Mutations in a nanobody modelled against a Gordonia malaquae RelE/ParE family toxin

The starting design was a nanobody (VHH) modelled on a type II toxin-antitoxin system RelE/ParE family toxin from Gordonia malaquae. All structures and binding outcomes described here were computer predictions, not measurements. Residues were numbered sequentially along each chain, without an antibody numbering scheme.

Target: MDPGDWQIVLSDEVDRWWGTLSPADTDRARVAINRLRTLGPRLRMPHSRQLSHSLWELRFRCDNAHQRINYTIDADRRIVTLTRFRKQRNNERNEVRRAQGALTRFQEGEHR

Starting nanobody: EVQLVESGGGLVQAGGSLRLSCVASGITGSIDFSAWYRQPPGNERDWVATIGRFSTQYADSVKGRFTVSRDNAKNTLYLQMNSLEPEDTATYYCWDLINGIWGQGTLVTVSS

Predicted complex (target, then binder):
């Protein structure tokens, strides 16, 4: 096994959300994050979708809902989570825009 | 290289207390989002507690009896276990979300 599996960095938002999960849903989130850690940029549908050059969407069922965690892939094999939302009928466009804003703020912090 | 080492397990009478430790070495920040799991003899590994940067969360079976905590200066995660019951008998593991690694486990045996 390559000891260079990807590292996962939780944003404040994702960290707080994880703290709200039931026992069973904690295990579902762990499994989803482990797929991402193992495969990194190779993770594909149905578990991940690339939204733009630097923005991805991790997809899984948890808390009786379709969950999305938006993330970017940093140098040095780091995956940085940004935002989380529960997929609803018409909320994806606004949530992707919010994730893009979070990505911009993260990228600006790196250049400071 | 990253390692997690649990300690503090042992034999204790029902109603007693133990404090488990999990020392992380080889990386910085490895205990920023961590969890304790346990595997009772002949059973699957069960979630016990999670500690993130903003909150802690516990399985219903241990709420009020167990407390997870972290000492960043020592890069150490703790599980304080009070009012132990025979059903708490298990091998206890710490887990690091960032790197997806497990410790080797420490055995806790609770006698009636």
């Amino acid at each position: 096994m390559d000891p260079g599996d990807w590292q996962i960095v939780l944003s404040d938002e994702v960290d707080r959300w994880w703290g709200t999960l039931s026992p069973a849903d904690t295990d579902r989130a762990r499994v989803a994050i482990n797929r991402l850690r193992t495969l990194g940029p190779r993770l594909r549908m149905p578990h991940s979708r690339q939204l733009s050059h630097s923005l991805w969407e991790l997809r899984f069922r948890c808390d009786n809902a379709h969950q999305r965690i938006n993330y970017t892939i940093d140098a040095d094999r780091r995956i940085v989570t940004l935002t989380r939302f529960r997929k609803q009928r018409n909320n994806e466009r606004n949530e992707v825009r919010r994730a893009q804003g979070a990505l911009t703020r993260f990228q600006e912090g790196e250049h400071r | 290289e990253v390692q997690l080492v649990e300690s503090g397990g042992g034999l204790v009478q029902a109603g007693g207390s133990l404090r488990l430790s999990c020392v992380a070495s080889g990386i910085t920040g490895s205990i920023d989002f961590s969890a304790w799991y346990r595997q009772p003899p002949g059973n699957e590994r069960d979630w016990v507690a999670t500690i993130g940067r903003f909150s802690t969360q516990y399985a219903d079976s241990v709420k009020g009896r167990f407390t997870v905590s972290r000492d960043n200066a020592k890069n150490t995660l703790y599980l304080q276990m009070n009012s132990l019951e025979p059903e708490d008998t298990a091998t206890y593991y710490c887990w690091d979300l960032i790197n997806g690694i497990w410790g080797q486990g420490t055995l806790v045996t609770v006698s009636s």

The nanobody's CDR2 lay along a target helix, where its Arg53 formed salt bridges with Asp12 and Asp15. Phe33 in CDR1 rested on target Leu10, Asp15 and Trp18, while CDR3 met the strand at Gln7 and Ile8 and the helical Arg30, Ile33 and Arg37. Each design was made from, and compared with, the best so far, called the incumbent.

(1) F33I/R53K/S55Q, in CDR1 and CDR2, sent computed binding sharply down, and no reliable pose emerged. Arg53 had bonded to both target aspartates and the backbone of Leu10 and Ser11. Lysine keeps the charge but offers fewer hydrogen bonds, a possible cause that could not be separated from the other mutations.

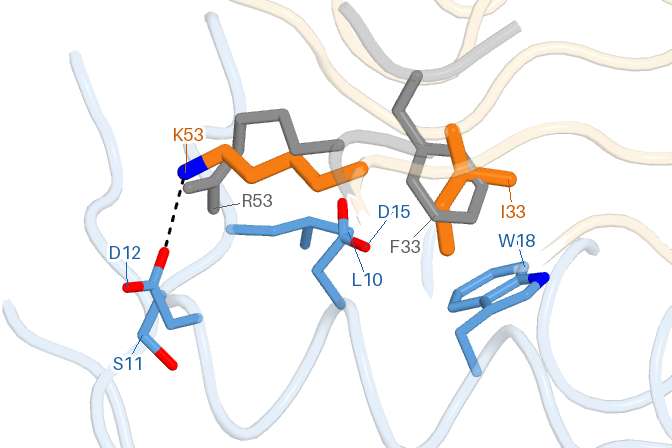
R53K and F33I near target Leu10, Asp12, Asp15 and Trp18, with old side chains gray, new ones orange and target residues blue. Each close-up shows one of several predicted models, with close polar atoms joined by dashes; some don't hold up in repeat predictions, and the text doesn't count them.

(2) D32S/S34M/Q57K was predicted to bind more tightly and became the incumbent. In CDR2, Gln57 had rested on target Gly19 and hydrogen-bonded to the Leu21 backbone; Lys57 bonded to both backbones, as suits an amine near carbonyl oxygens. In CDR1, Ser32 only grazed target Ile8 and Met34 made no lasting contact. The pose also shifted, bringing nanobody Val2 onto target Met1 and breaking framework Tyr37's bonds to target Asp27 and Arg30, so no single mutation could be credited.

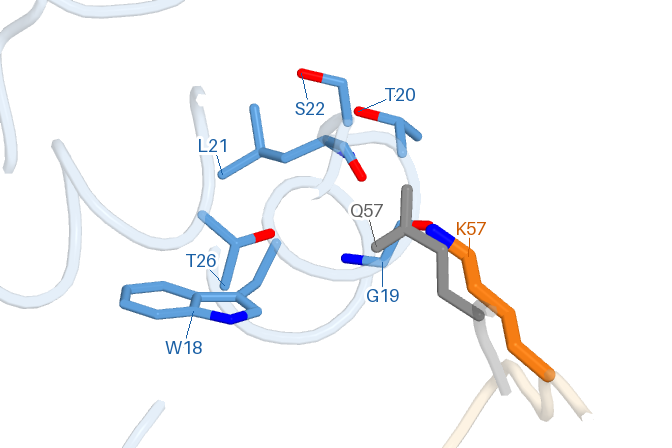
Q57K beside target Gly19, Thr20 and Leu21.

(3) With G52H alone, computed binding fell steeply and the complex could not be modelled with confidence. Gly52 of CDR2 had lain just within reach of target Asp15, suggesting that there was too little room for a ring.

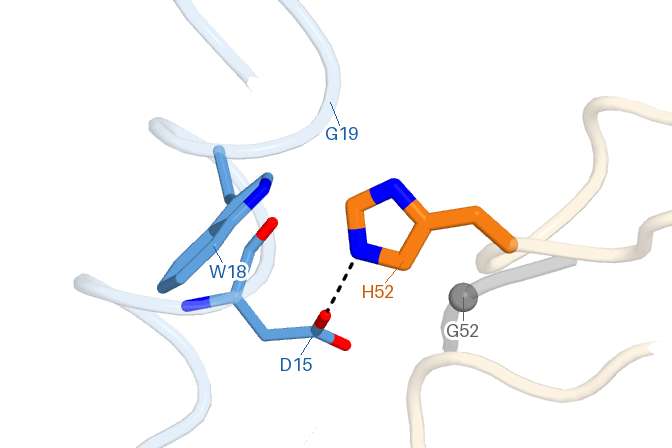
G52H beside target Asp15, Trp18 and Gly19.

(4) G100N, in CDR3, raised computed binding and was carried forward. Glycine had skimmed target Arg37, and asparagine lightly touched both Arg30 and Arg37. Neighboring Asn99 gained packing on target Ile8, so the benefit may have come from a better-seated loop.

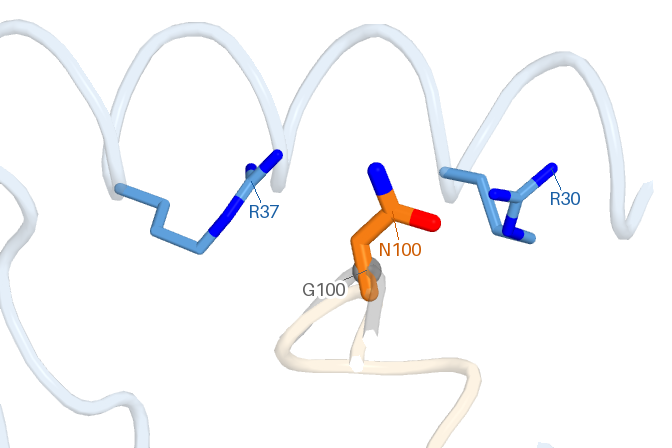
G100N near target Arg30 and Arg37.

(5) F54Y/S55T/I98S was predicted to bind much more weakly. In CDR3, Ile98 had packed on target Ile8, Leu10 and Trp18, whereas serine only hydrogen-bonded to the Ile8 backbone, probably leaving that hydrophobic patch poorly covered. In CDR2, Tyr54 gained a hydrogen bond to target Asp12 but lost packing on Asp15, and Thr55 settled on Gly19.

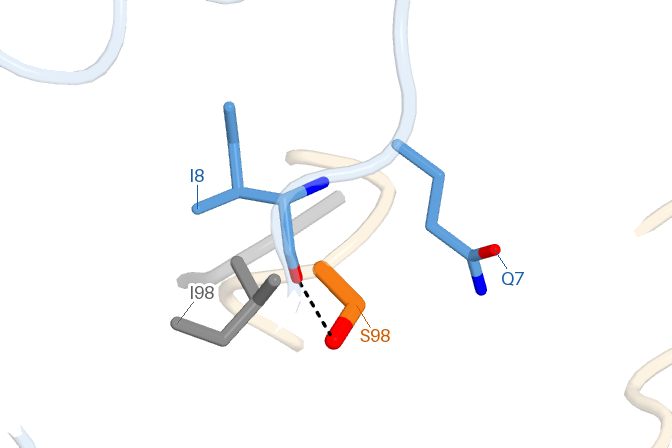
I98S beside target Gln7 and Ile8, with the old binder laid onto the new pose.

(6) Computed binding dropped far below the incumbent's with S32T/R53H/I98T, which gave no dependable pose. In the incumbent, Ser32 hydrogen-bonded to target Asp15 and Arg53 paired with Asp12. Histidine is shorter than arginine and mostly neutral, and threonine is more polar than isoleucine, so both the acidic and hydrophobic sites may have suffered.

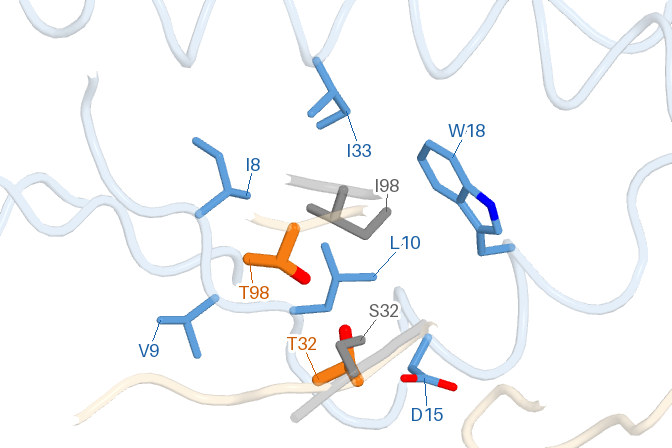
I98T and S32T near target Ile8, Leu10, Asp15 and Trp18, with the variant laid onto the earlier design's pose.

(7) I27F left computed binding essentially unchanged and was not retained. Both side chains at this CDR1 position merely brushed target Gln7, so the ring apparently had little to engage.

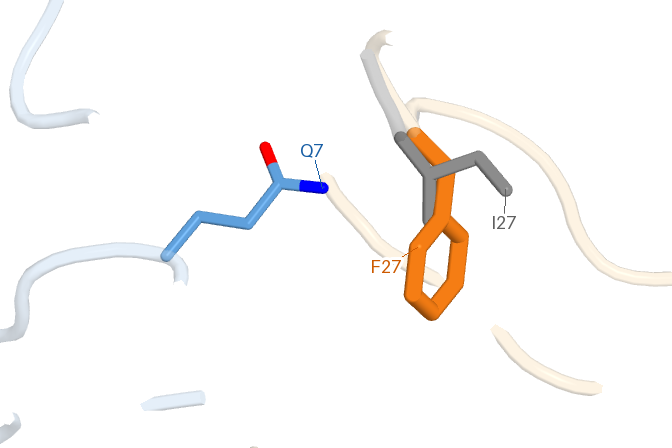
I27F near target Gln7.

(8) For F33Y/N99L/I101N, computed binding went down heavily, with no trustworthy pose. Phe33 had lain against target Asp15, Trp18 and Gly19, where an added hydroxyl might not fit. In CDR3, leucine could not supply a side-chain hydrogen bond like that of Asn99 to the target Ile8 backbone, and Asn101 replaced a hydrophobic partner of target Met1. Any of these could have contributed.

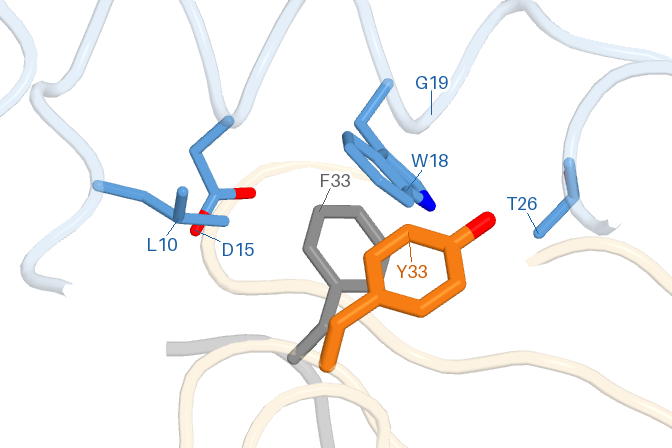
F33Y among target Leu10, Asp15, Trp18 and Gly19.

(9) S32R/R53F/I101P lowered computed binding greatly. Arg32 formed salt bridges with target Asp12 and Asp15, but Phe53 kept only a backbone hydrogen bond to Asp15, and Pro101 lost the contact with target Met1. Nanobody Val2, Leu97 and Asn99 also lost packing. Supplying the positive charge from CDR1 was not enough in this combination.

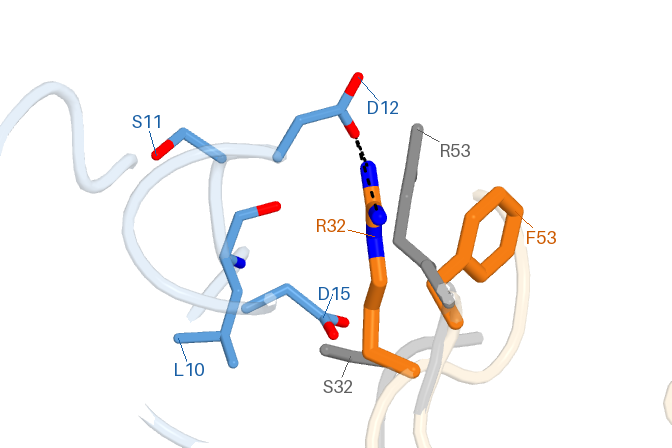
R53F and S32R beside target Leu10, Ser11, Asp12 and Asp15.

(10) Weaker binding was predicted for F33N/L97Y/N99M. Asn33 hydrogen-bonded to target Asp15 but gave up the ring's packing on Trp18 and Gly19. In CDR3, Tyr97 kept leucine's contact with target Trp18 but not Arg30, while Met99 reached Arg37 and lost the bond to the Ile8 backbone. The new contacts seemingly did not repay those lost.

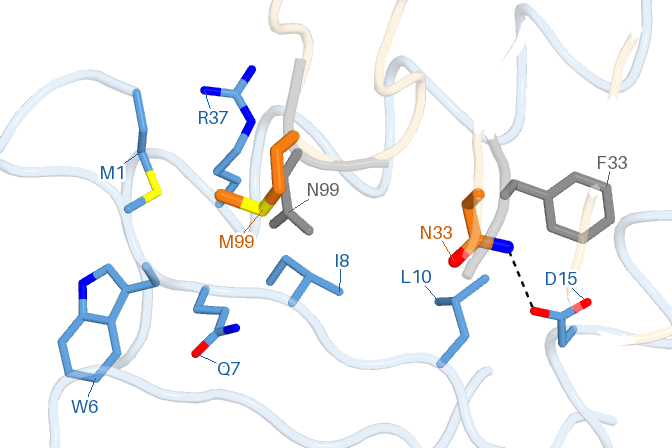
N99M and F33N near target Gln7, Ile8, Asp15 and Arg37.

(11) Computed binding also went down with T28S/L97Y/N100D. In CDR1, Ser28 stayed near target Gln7 and added a hydrogen bond to Arg78. Tyr97 added one to target Trp18, and Asp100 formed a salt bridge with Arg37. These gains did not explain the decline, although exposed polar bonds often yield little because they compete with water.

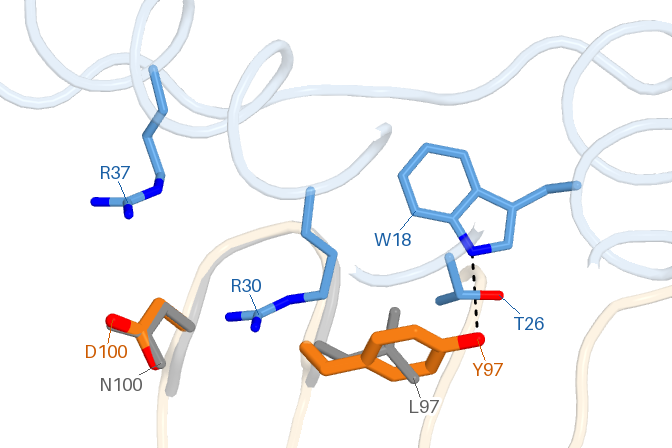
L97Y and N100D near target Trp18, Arg30 and Arg37.

(12) S32T/N99E/N100D produced a large fall in computed binding. Thr32 lost serine's hydrogen bond to target Asp15. Glu99 only grazed target Arg37, abandoning the contacts of Asn99 with Met1, Gln7 and Ile8. Asp100 paired with target Arg30 and bonded to Asn34, which apparently could not offset the looser hold on the strand.

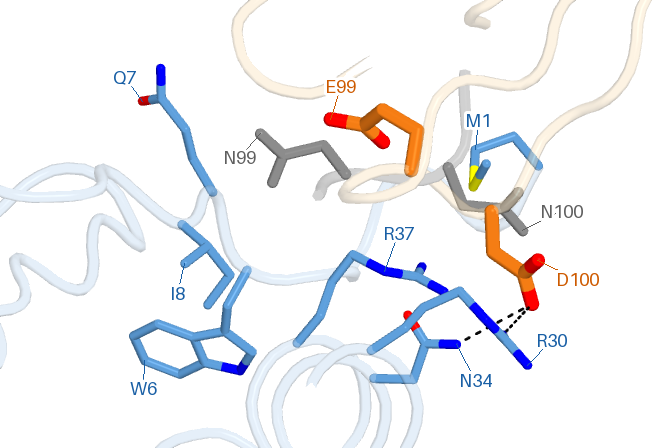
N99E and N100D near target Gln7, Ile8, Arg30, Asn34 and Arg37.

(13) G52Q/L97I/I101V was predicted to bind far more weakly. Gln52 made only glancing contacts with the target helix, while nanobody Phe33 and Phe54 lost packing on Asp15, consistent with the crowding suspected in design 3. Ile97 kept leucine's packing on target Arg30 but not Trp18, and Val101 still touched Met1.

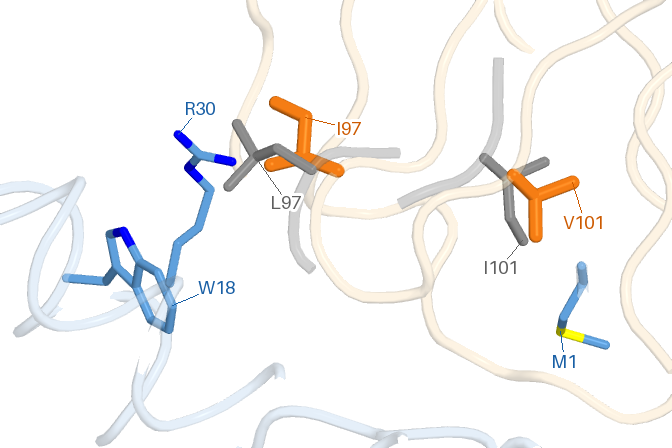
L97I and I101V near target Met1, Trp18 and Arg30.

(14) With S32V/K57H/W95Q, computed binding declined steeply and the pose was unresolved. Valine lacked the hydroxyl that had bonded to target Asp15, and histidine may have been too short to reach the Leu21 backbone as Lys57 had. In CDR3, glutamine removed the broad Trp95 ring that had lain on target Arg30. Their separate effects were unknown.

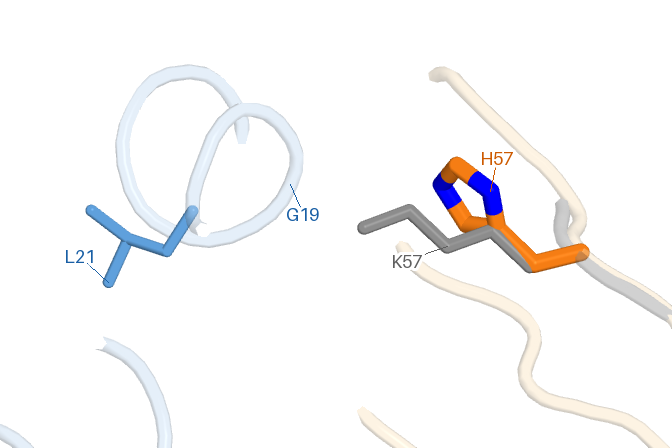
K57H near target Gly19 and Leu21, with the variant laid onto the earlier design's pose.

(15) G26S/I27W/I98V reduced computed binding. In CDR1, Ser26, like glycine, made no stable contact, and Trp27 packed on target Gln7, but nanobody Val2 and Ile101 came away from target Met1. Val98, one carbon smaller than isoleucine, retained target Ile8 and Leu10 but lost Trp18, suggesting that reach mattered here.

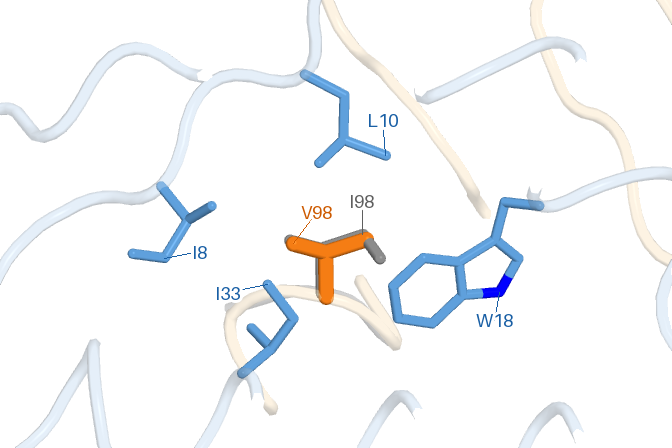
I98V among target Ile8, Leu10, Trp18 and Ile33.

(16) I31L/F33I/L97E was predicted to bind more tightly and replaced the incumbent. Glu97 still packed on target Trp18 and formed a salt bridge with Arg30, plausibly suiting a site both hydrophobic and positively charged. Ile33 packed on target Leu10 and Trp18, leaving Asp15 and Gly19, and position 31 in CDR1 remained out of contact. No mutation was isolated, but F33I, also present in design 1, was evidently tolerated in this setting.

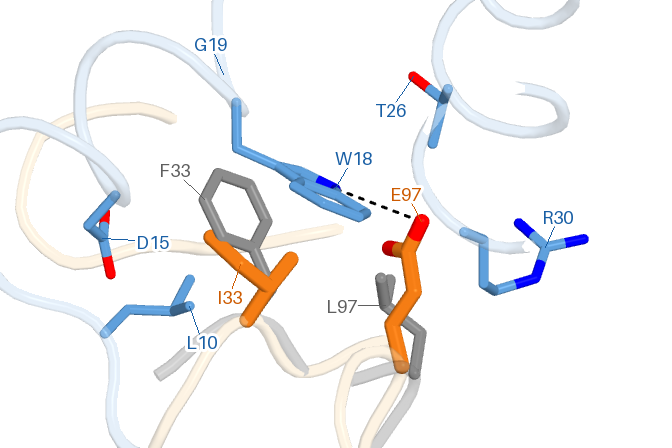
F33I and L97E near target Leu10, Trp18 and Arg30.

(17) Computed binding went down with G26T/T28K/W95L. Thr26 lost glycine's faint contact with target Gln7, and Lys28 exchanged a hydrogen bond to Gln7 for a salt bridge with Asp76. Leu95 no longer reached target Arg30, and nanobody Glu97 lost its packing on Trp18, so the tryptophan at 95 may have helped support that patch.

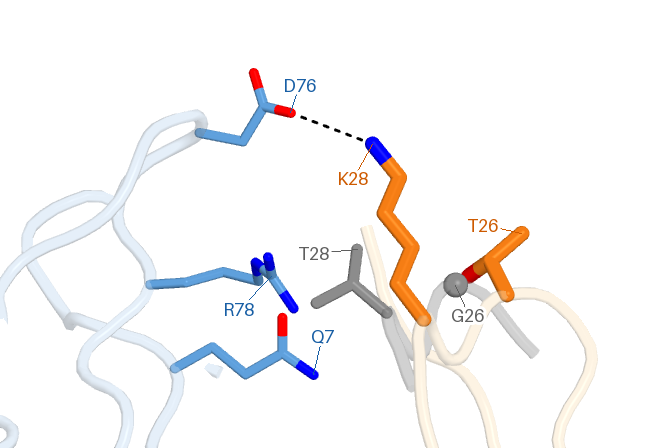
T28K and G26T near target Gln7, Asp76 and Arg78.

Design 16 was the best overall, carrying I31L/D32S/F33I/S34M/Q57K/L97E/G100N. It had a confidently modelled interface and was predicted to bind far more tightly than the starting design.

Final nanobody: EVQLVESGGGLVQAGGSLRLSCVASGITGSLSIMAWYRQPPGNERDWVATIGRFSTKYADSVKGRFTVSRDNAKNTLYLQMNSLEPEDTATYYCWDEINNIWGQGTLVTVSS

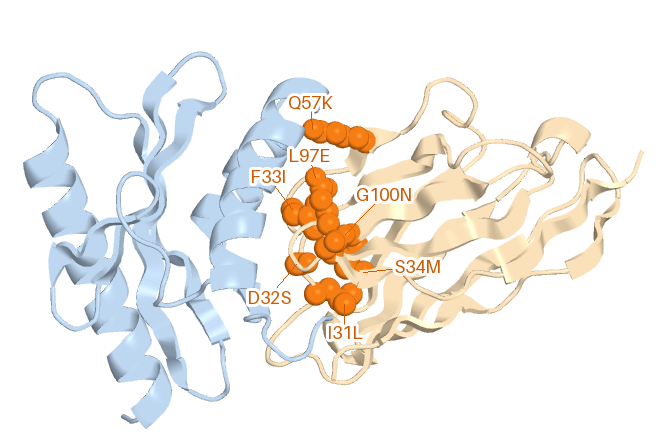
The final complex, with the target pale blue, the nanobody pale orange and side chains that differ from the start as orange spheres.

Although most mutations were tested only in combination, the predictions favored a consistent arrangement. The target's acidic Asp12 and Asp15 were best met by nanobody Arg53, flanked by aromatic Phe54 and a side-chain-free Gly52. The hydrophobic patch of target Ile8, Leu10 and Trp18 suited isoleucine at 98, with isoleucine or phenylalanine at 33 covering part of it. Target Arg30 suited the ring of Trp95 and the charge of Glu97. Nanobody Thr28 and Asn99 supplied neutral hydrogen bonds to the target strand, Lys57 bonded to the backbone at Gly19 and Leu21, and Val2 and Ile101 covered Met1. Serine at 32 and asparagine at 100 were also part of the favored set.

The predictions disfavored bulk at position 52, and designs that replaced Arg53, Trp95 or Asn99 or put a smaller or polar residue at 98. New salt bridges did not raise computed binding when they came at the expense of these established contacts.